# Designing a minibinder against an iron hydrogenase domain protein

The target is an iron hydrogenase large subunit C-terminal domain-containing protein from Bacillaceae.

Target sequence: MKKYIWLNPVVLKMYEQEELYSTLECLDFQVVTCEENHLMTVKNKYKERYEGCNQLLCDNRCPKAISYVKTHYDQIGQEYATIQPILIHCAEELANRYKDDDAELYIITPCTDLKDLGTSLALKNTIFQTWTEFCRDHQIKLNSKPTENSPIPPGFFDNIPNVVSLASKDDIDCFFQSTPKQEKQLIEMLYCQGGCHNGDGVRITNE

Starting binder sequence: MNFDGYTREQLMAILERIAEAADRSPAARRVFRRALFAGVEIAEDQAFVDRMIRIVRRYPRLDYLHQYVRDNAQ

Folding the sequences together gives this model.
């Protein structure tokens, strides 16, 4: 049985690449990557969705932000894009590519919310895990580097003219508590401070 | 193995020479990765980048490195 692993960009930035790749190889994992440009696919889907929307339109790339907004601020009539995150697009391509192999495909996520979203898709022979869970399950002991900025920072929607970027729980709270007017605007929403590099699935304790 | 001071031609020759062995052997693959990383640091044109990509994409165990090359070659 082969074991394939896809690593999100946050994990790739956390380590010296040779140490990371050698560790995974020792565990008999084969690193895999996508062929399709899912970043551009998602950007284009949002541009089309924005052009067809005359209300506040909430970005759906961060499941935790969406869940939070739906729970606390779902009274002003905003729409939600319902476009899957880049990670899910990647997982679907890879699951399809390897569907006939005697293999397991591991999709490493930066947070539990993305893991749960991916798991809910029930992709064939595909396992979503946070990096923290994967390291625990495989007894990985690598020295991480400090990650100051997200590899996918706020400002993703540079092809859309009217975007407000909310890059933390506090930013989300400030925006929605101001009782924003319904207008043609895309709201970029990231729950974790500054981005997914602060997600619960990539915060490693040194013990 | 340290590849500091190697020319682009020297690194390309190494990559082409050892790629097949690197597909089969973890030890050769580690040397290949170090040579590839050195090549990415000194890449000056798209032709050199494209050639590195073509080499890694020939072999299943090296294929994933095309993304590293694309992401890190400036």

All structures and binding changes described here were predicted by computation, and none was measured.

## 1. P60K + Y68F

In the binder's fourth helix, Pro60 made a backbone hydrogen bond to target Gln30, and Tyr68 packed against target Gln17. The variant was predicted to bind much more weakly than the starting design, which remained the current lead. It could not be placed reliably on the target. Losing either proline's rigidity or tyrosine's hydroxyl may have been responsible.

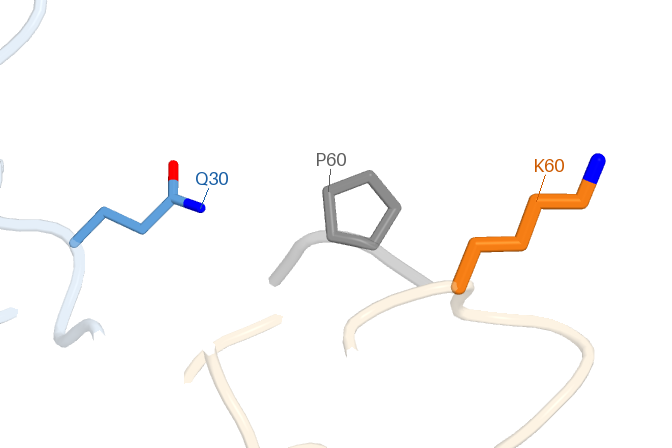
P60K overlaid on the earlier pose near target Gln30, with the old side chain gray, the new one orange and target residues blue. Throughout, dashed lines are the polar contacts of just the one model drawn; the text goes by what most predictions agree on, which may be fewer bonds.

## 2. R30L + R57G

Binder Arg30, in helix 2, only grazed target Glu18 and Ser22, while Arg57, in helix 3, formed a salt bridge with target Glu35. Together the substitutions were predicted to weaken binding greatly, and no dependable pose emerged. Two positive charges facing acidic residues were gone, and glycine may also have loosened helix 3.

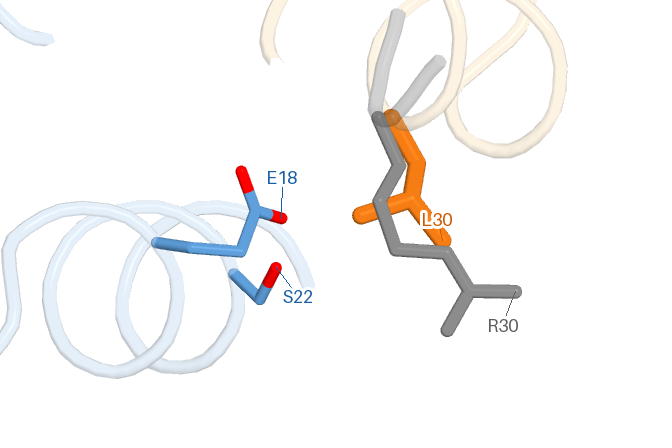
R30L beside target Glu18 and Ser22.

## 3. R29K + R57Q

Binder Arg29, in helix 2, packed against target Glu25 and formed a salt bridge with it, while Arg57 paired with target Glu35. This variant was predicted to bind more weakly. Lys29 kept the salt bridge but lost the packing, and neutral Gln57 hardly reached Glu35. Binder Arg61 also came near the like-charged target Lys2. Any of these changes could have contributed.

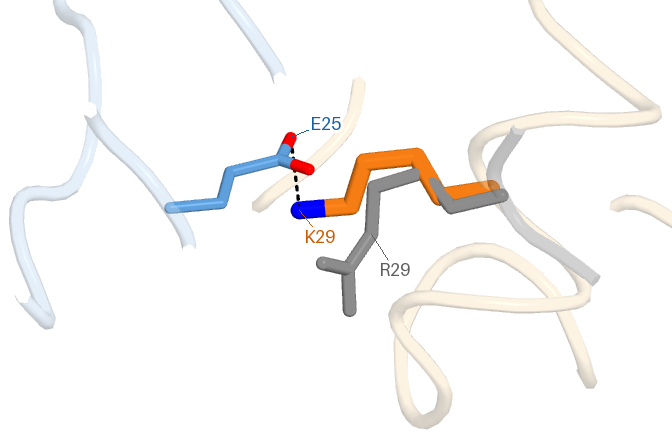
R29K beside target Glu25.

## 4. R29Y + R30K

Binder Arg29 held target Glu25, and its neighbor Arg30 brushed target Glu18 and Ser22. The variant was predicted to bind far more weakly, and its position on the target was uncertain. Tyrosine cannot form the salt bridge to Glu25, a plausible cause, though its effect was not separated from that of Lys30.

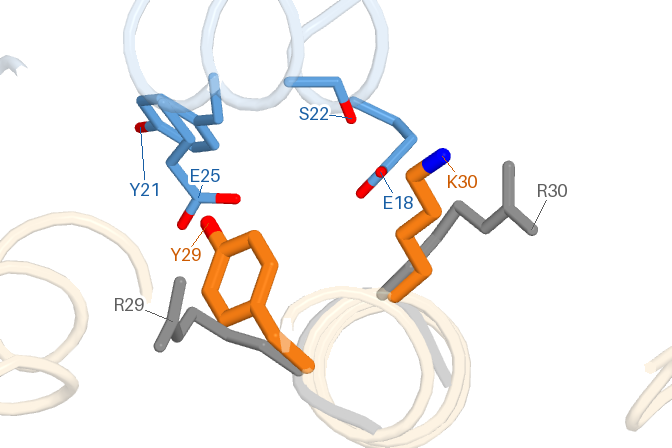
R29Y + R30K overlaid on the earlier pose near target Glu18, Tyr21, Ser22 and Glu25.

## 5. R29K

Here only binder Arg29, the partner of target Glu25, was replaced. The substitution was predicted to weaken binding. Lys29 retained both packing and salt bridge, so the contacts did not explain the loss. Arginine's broad guanidinium group may engage this carboxylate better than lysine's amine does. R29K could therefore account for at least part of the loss in variant 3.

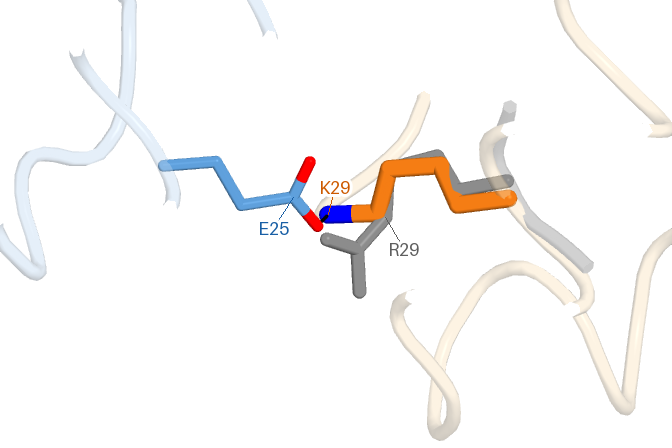
R29K next to target Glu25.

## 6. R33I + Y64K

Binder Arg33, in helix 2, formed salt bridges with target Glu18 and Glu25, hydrogen-bonded to Ser22 and packed on Tyr21. Binder Tyr64, in helix 4, lay against target Tyr21 and Val31. The pair was predicted to weaken binding severely, and no trustworthy pose was found. Isoleucine cannot supply those polar bonds, and lysine is probably a poor substitute for a ring on a nonpolar patch.

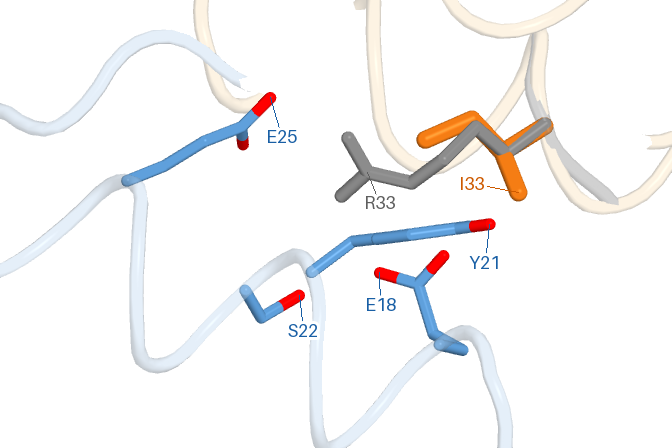
R33I overlaid on the earlier pose among target Glu18, Tyr21, Ser22 and Glu25.

## 7. R30K + R57Y

Binder Arg30 lay at the edge of target Glu18 and Ser22, and Arg57 paired with target Glu35. This variant was predicted to bind much more weakly and could not be docked with confidence. Losing the charge at position 57 was a plausible cause, although Lys30 could not be excluded.

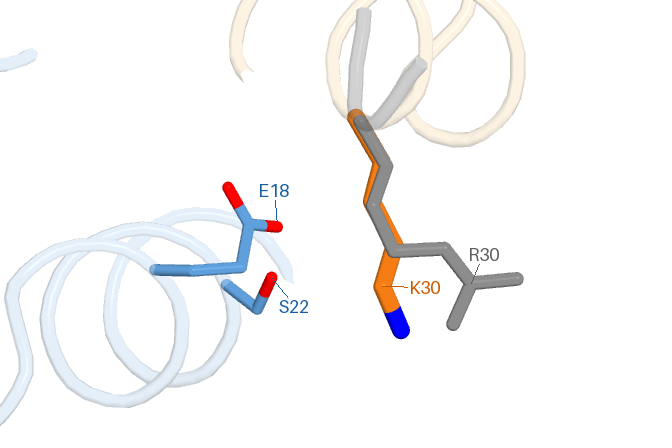
R30K beside target Glu18 and Ser22.

## 8. R30K + F37M

Binder Arg30 made only glancing contact with target Glu18 and Ser22, while Phe37, further along helix 2, packed against target Gln17, Glu18 and Tyr21. The variant was predicted to bind more tightly and became the current lead, carrying both substitutions forward.

Lys30 now packed on Glu18, and Met37 covered the same three residues as phenylalanine, as a flexible nonpolar side chain can. Neither could be credited alone. Still, lysine was tolerated here, which cast suspicion on the tyrosines introduced in variants 4 and 7.

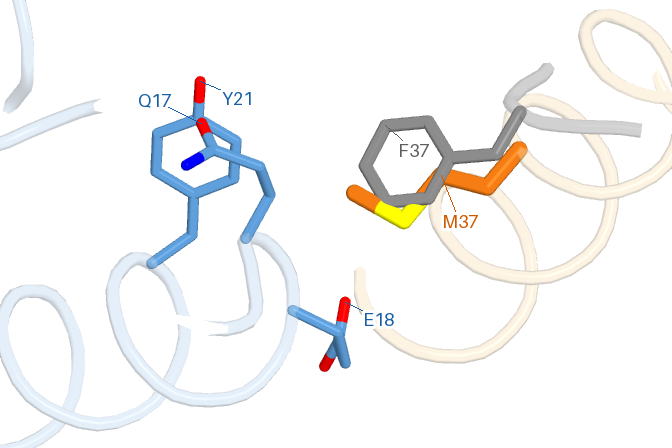
F37M against target Gln17, Glu18 and Tyr21.

## 9. M37H + R57Y

In the current lead, binder Met37 rested on target Gln17, Glu18 and Tyr21, and Arg57 still paired with target Glu35. These substitutions were predicted to weaken binding sharply, leaving no reliable pose. Histidine may be too polar for this packing site, but R57Y also removed a salt bridge, as it had in variant 7.

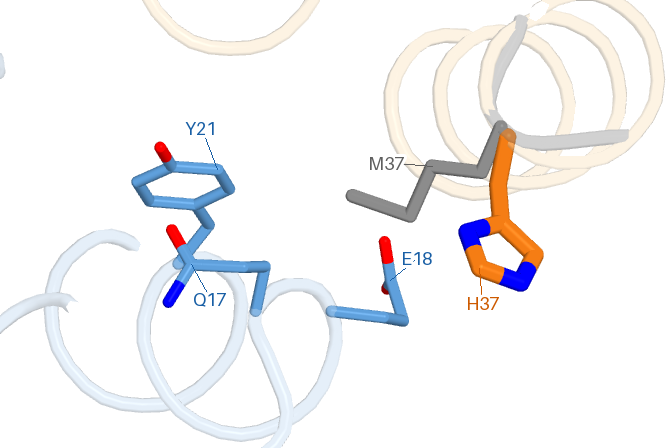
M37H overlaid on the earlier pose near target Gln17, Glu18 and Tyr21.

## 10. L65D + Y68W

In binder helix 4, Leu65 packed on target Tyr21, and Tyr68 on target Gln17. The variant was predicted to bind far more weakly, with no clear placement on the target. Aspartate put a charge where a nonpolar side chain had met an aromatic ring, and tryptophan may have been too bulky. Either could explain the result.

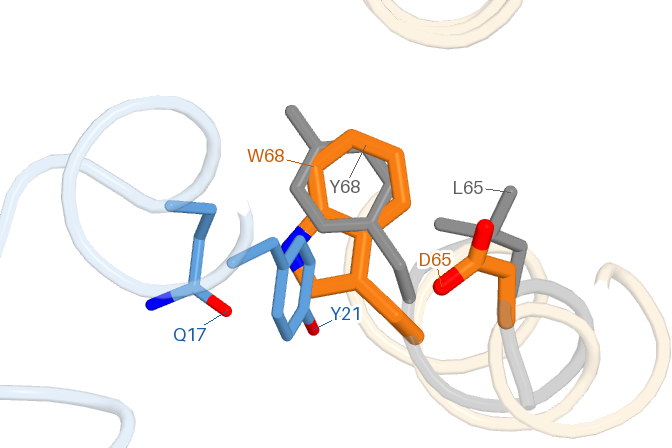
L65D + Y68W overlaid on the earlier pose near target Gln17 and Tyr21.

## 11. R34E

Binder Arg34, in helix 2, packed against target Glu18. Reversing its charge was predicted to weaken binding. Glu34 sat close to Glu18, and the likely repulsion apparently outweighed a new salt bridge between binder Lys30 and that same target glutamate.

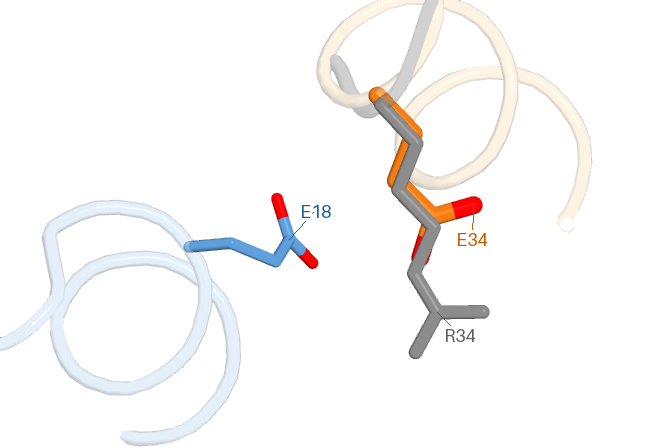
R34E beside target Glu18.

## 12. R33I

Binder Arg33 bridged target Glu18 and Glu25, hydrogen-bonded to Ser22 and packed on Glu18 and Tyr21. With this single substitution, the binder was predicted to bind much more weakly, and no credible pose remained. Short, uncharged isoleucine presumably could not replace that network, and its branched shape also suits helices less well. R33I alone may thus have been enough to undo variant 6.

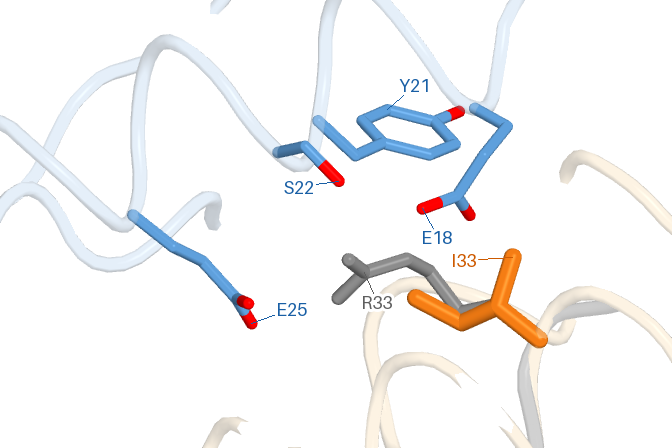
R33I overlaid on the earlier pose among target Glu18, Tyr21, Ser22 and Glu25.

## 13. D63Q + L65N

Binder Asp63, in helix 4, lay near the like-charged target Glu35, and Leu65 packed on target Tyr21. The pair was predicted to weaken binding greatly, and the model could not settle on a pose. Removing a repulsion might ordinarily help, so the polar replacement of Leu65 was the likelier cause, echoing variant 10. Neither substitution was tested alone.

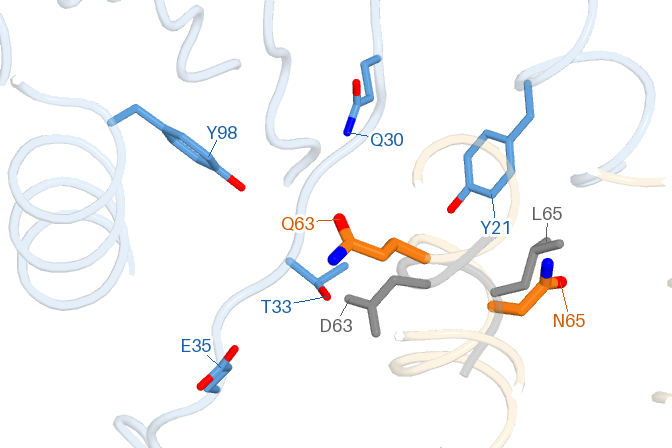
D63Q + L65N with target Tyr21, Gln30, Thr33, Glu35 and Tyr98.

## 14. H66K

Binder His66, in helix 4, hydrogen-bonded to Thr33 in a target loop. The lysine variant was predicted to bind more tightly and became the current lead.

Lys66 kept that hydrogen bond and added a salt bridge to target Glu35, probably because lysine is longer and more dependably charged than histidine. Nearby, binder Tyr64 gained packing on target Val32, and Pro60 regained its backbone hydrogen bond to target Gln30.

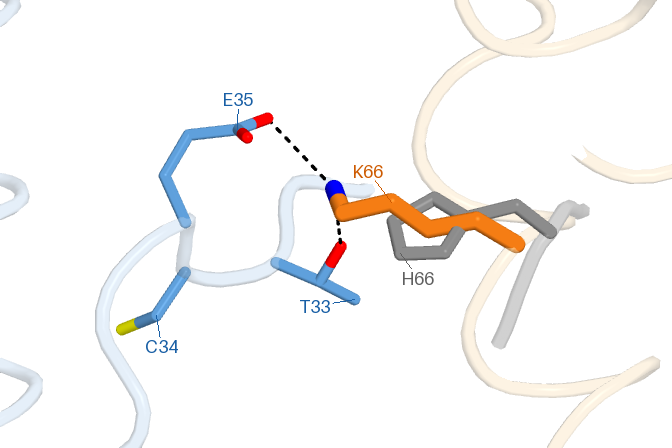
H66K beside target Thr33, Cys34 and Glu35.

## 15. P26K + M37F

Binder Pro26, in helix 2, had no consistent contact with the target, while Met37 packed on target Gln17, Glu18 and Tyr21. The substitutions were predicted to strengthen binding, and both were kept.

Lys26 hydrogen-bonded to the backbone of target Glu25 and formed a salt bridge with Asp28. The restored Phe37 touched the same three residues as methionine. The new bonds offered a likely explanation, but the two contributions were not separated.

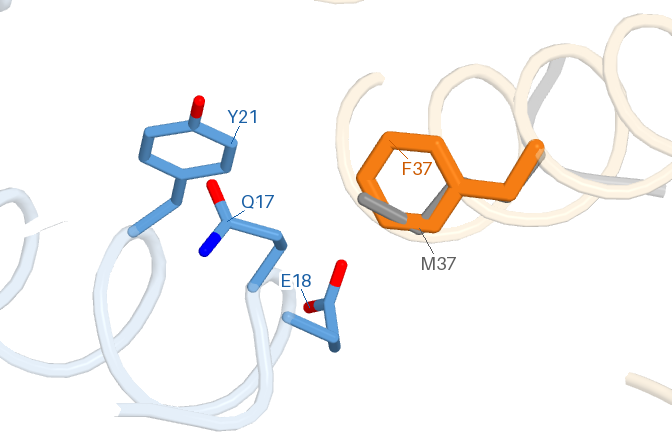
M37F against target Gln17, Glu18 and Tyr21.

## The final design

Variant 15 was the best overall. It differed from the start by P26K + R30K + H66K and was predicted to bind much more tightly, with a confidently modelled interface.

Final binder sequence: MNFDGYTREQLMAILERIAEAADRSKAARKVFRRALFAGVEIAEDQAFVDRMIRIVRRYPRLDYLKQYVRDNAQ

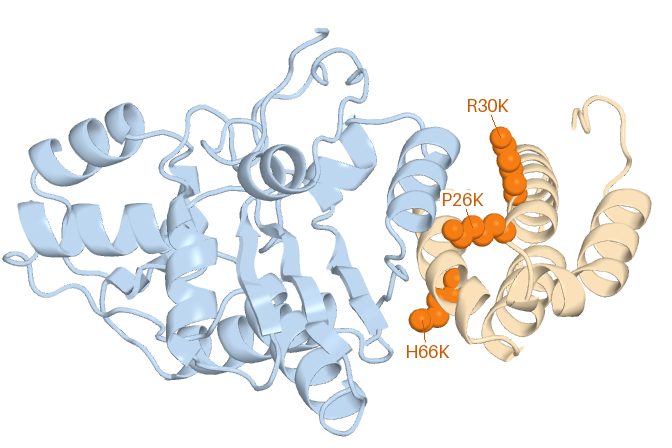
The whole final complex, with the target pale blue, the binder pale orange and side chains that differ from the start as orange spheres.

## What this target wants from a binder

The predictions favor long, positively charged side chains facing the target's acidic residues. On binder helix 2, Arg33 spans target Glu18 and Glu25, and arginine is preferred to lysine at position 29, opposite Glu25. Lys26 reaches target Asp28 and Lys30 rests on Glu18, although neither was tested alone. Binder Arg57 and Lys66 both pair with target Glu35, and the lysine's benefit was isolated.

The predictions also favor nonpolar packing around target Tyr21. Phenylalanine or methionine fits binder position 37, while Tyr64 covers target Tyr21, Val31 and Val32. Along the rest of helix 4, Pro60, Gln67 and Tyr68 meet target Gln30, Thr33 and Gln17, respectively.

The clearest changes to avoid are isoleucine at binder position 33 and an acidic residue at 34, beside target Glu18. Neutral residues at 57 and polar ones at 65 also fared poorly every time, though always alongside another substitution.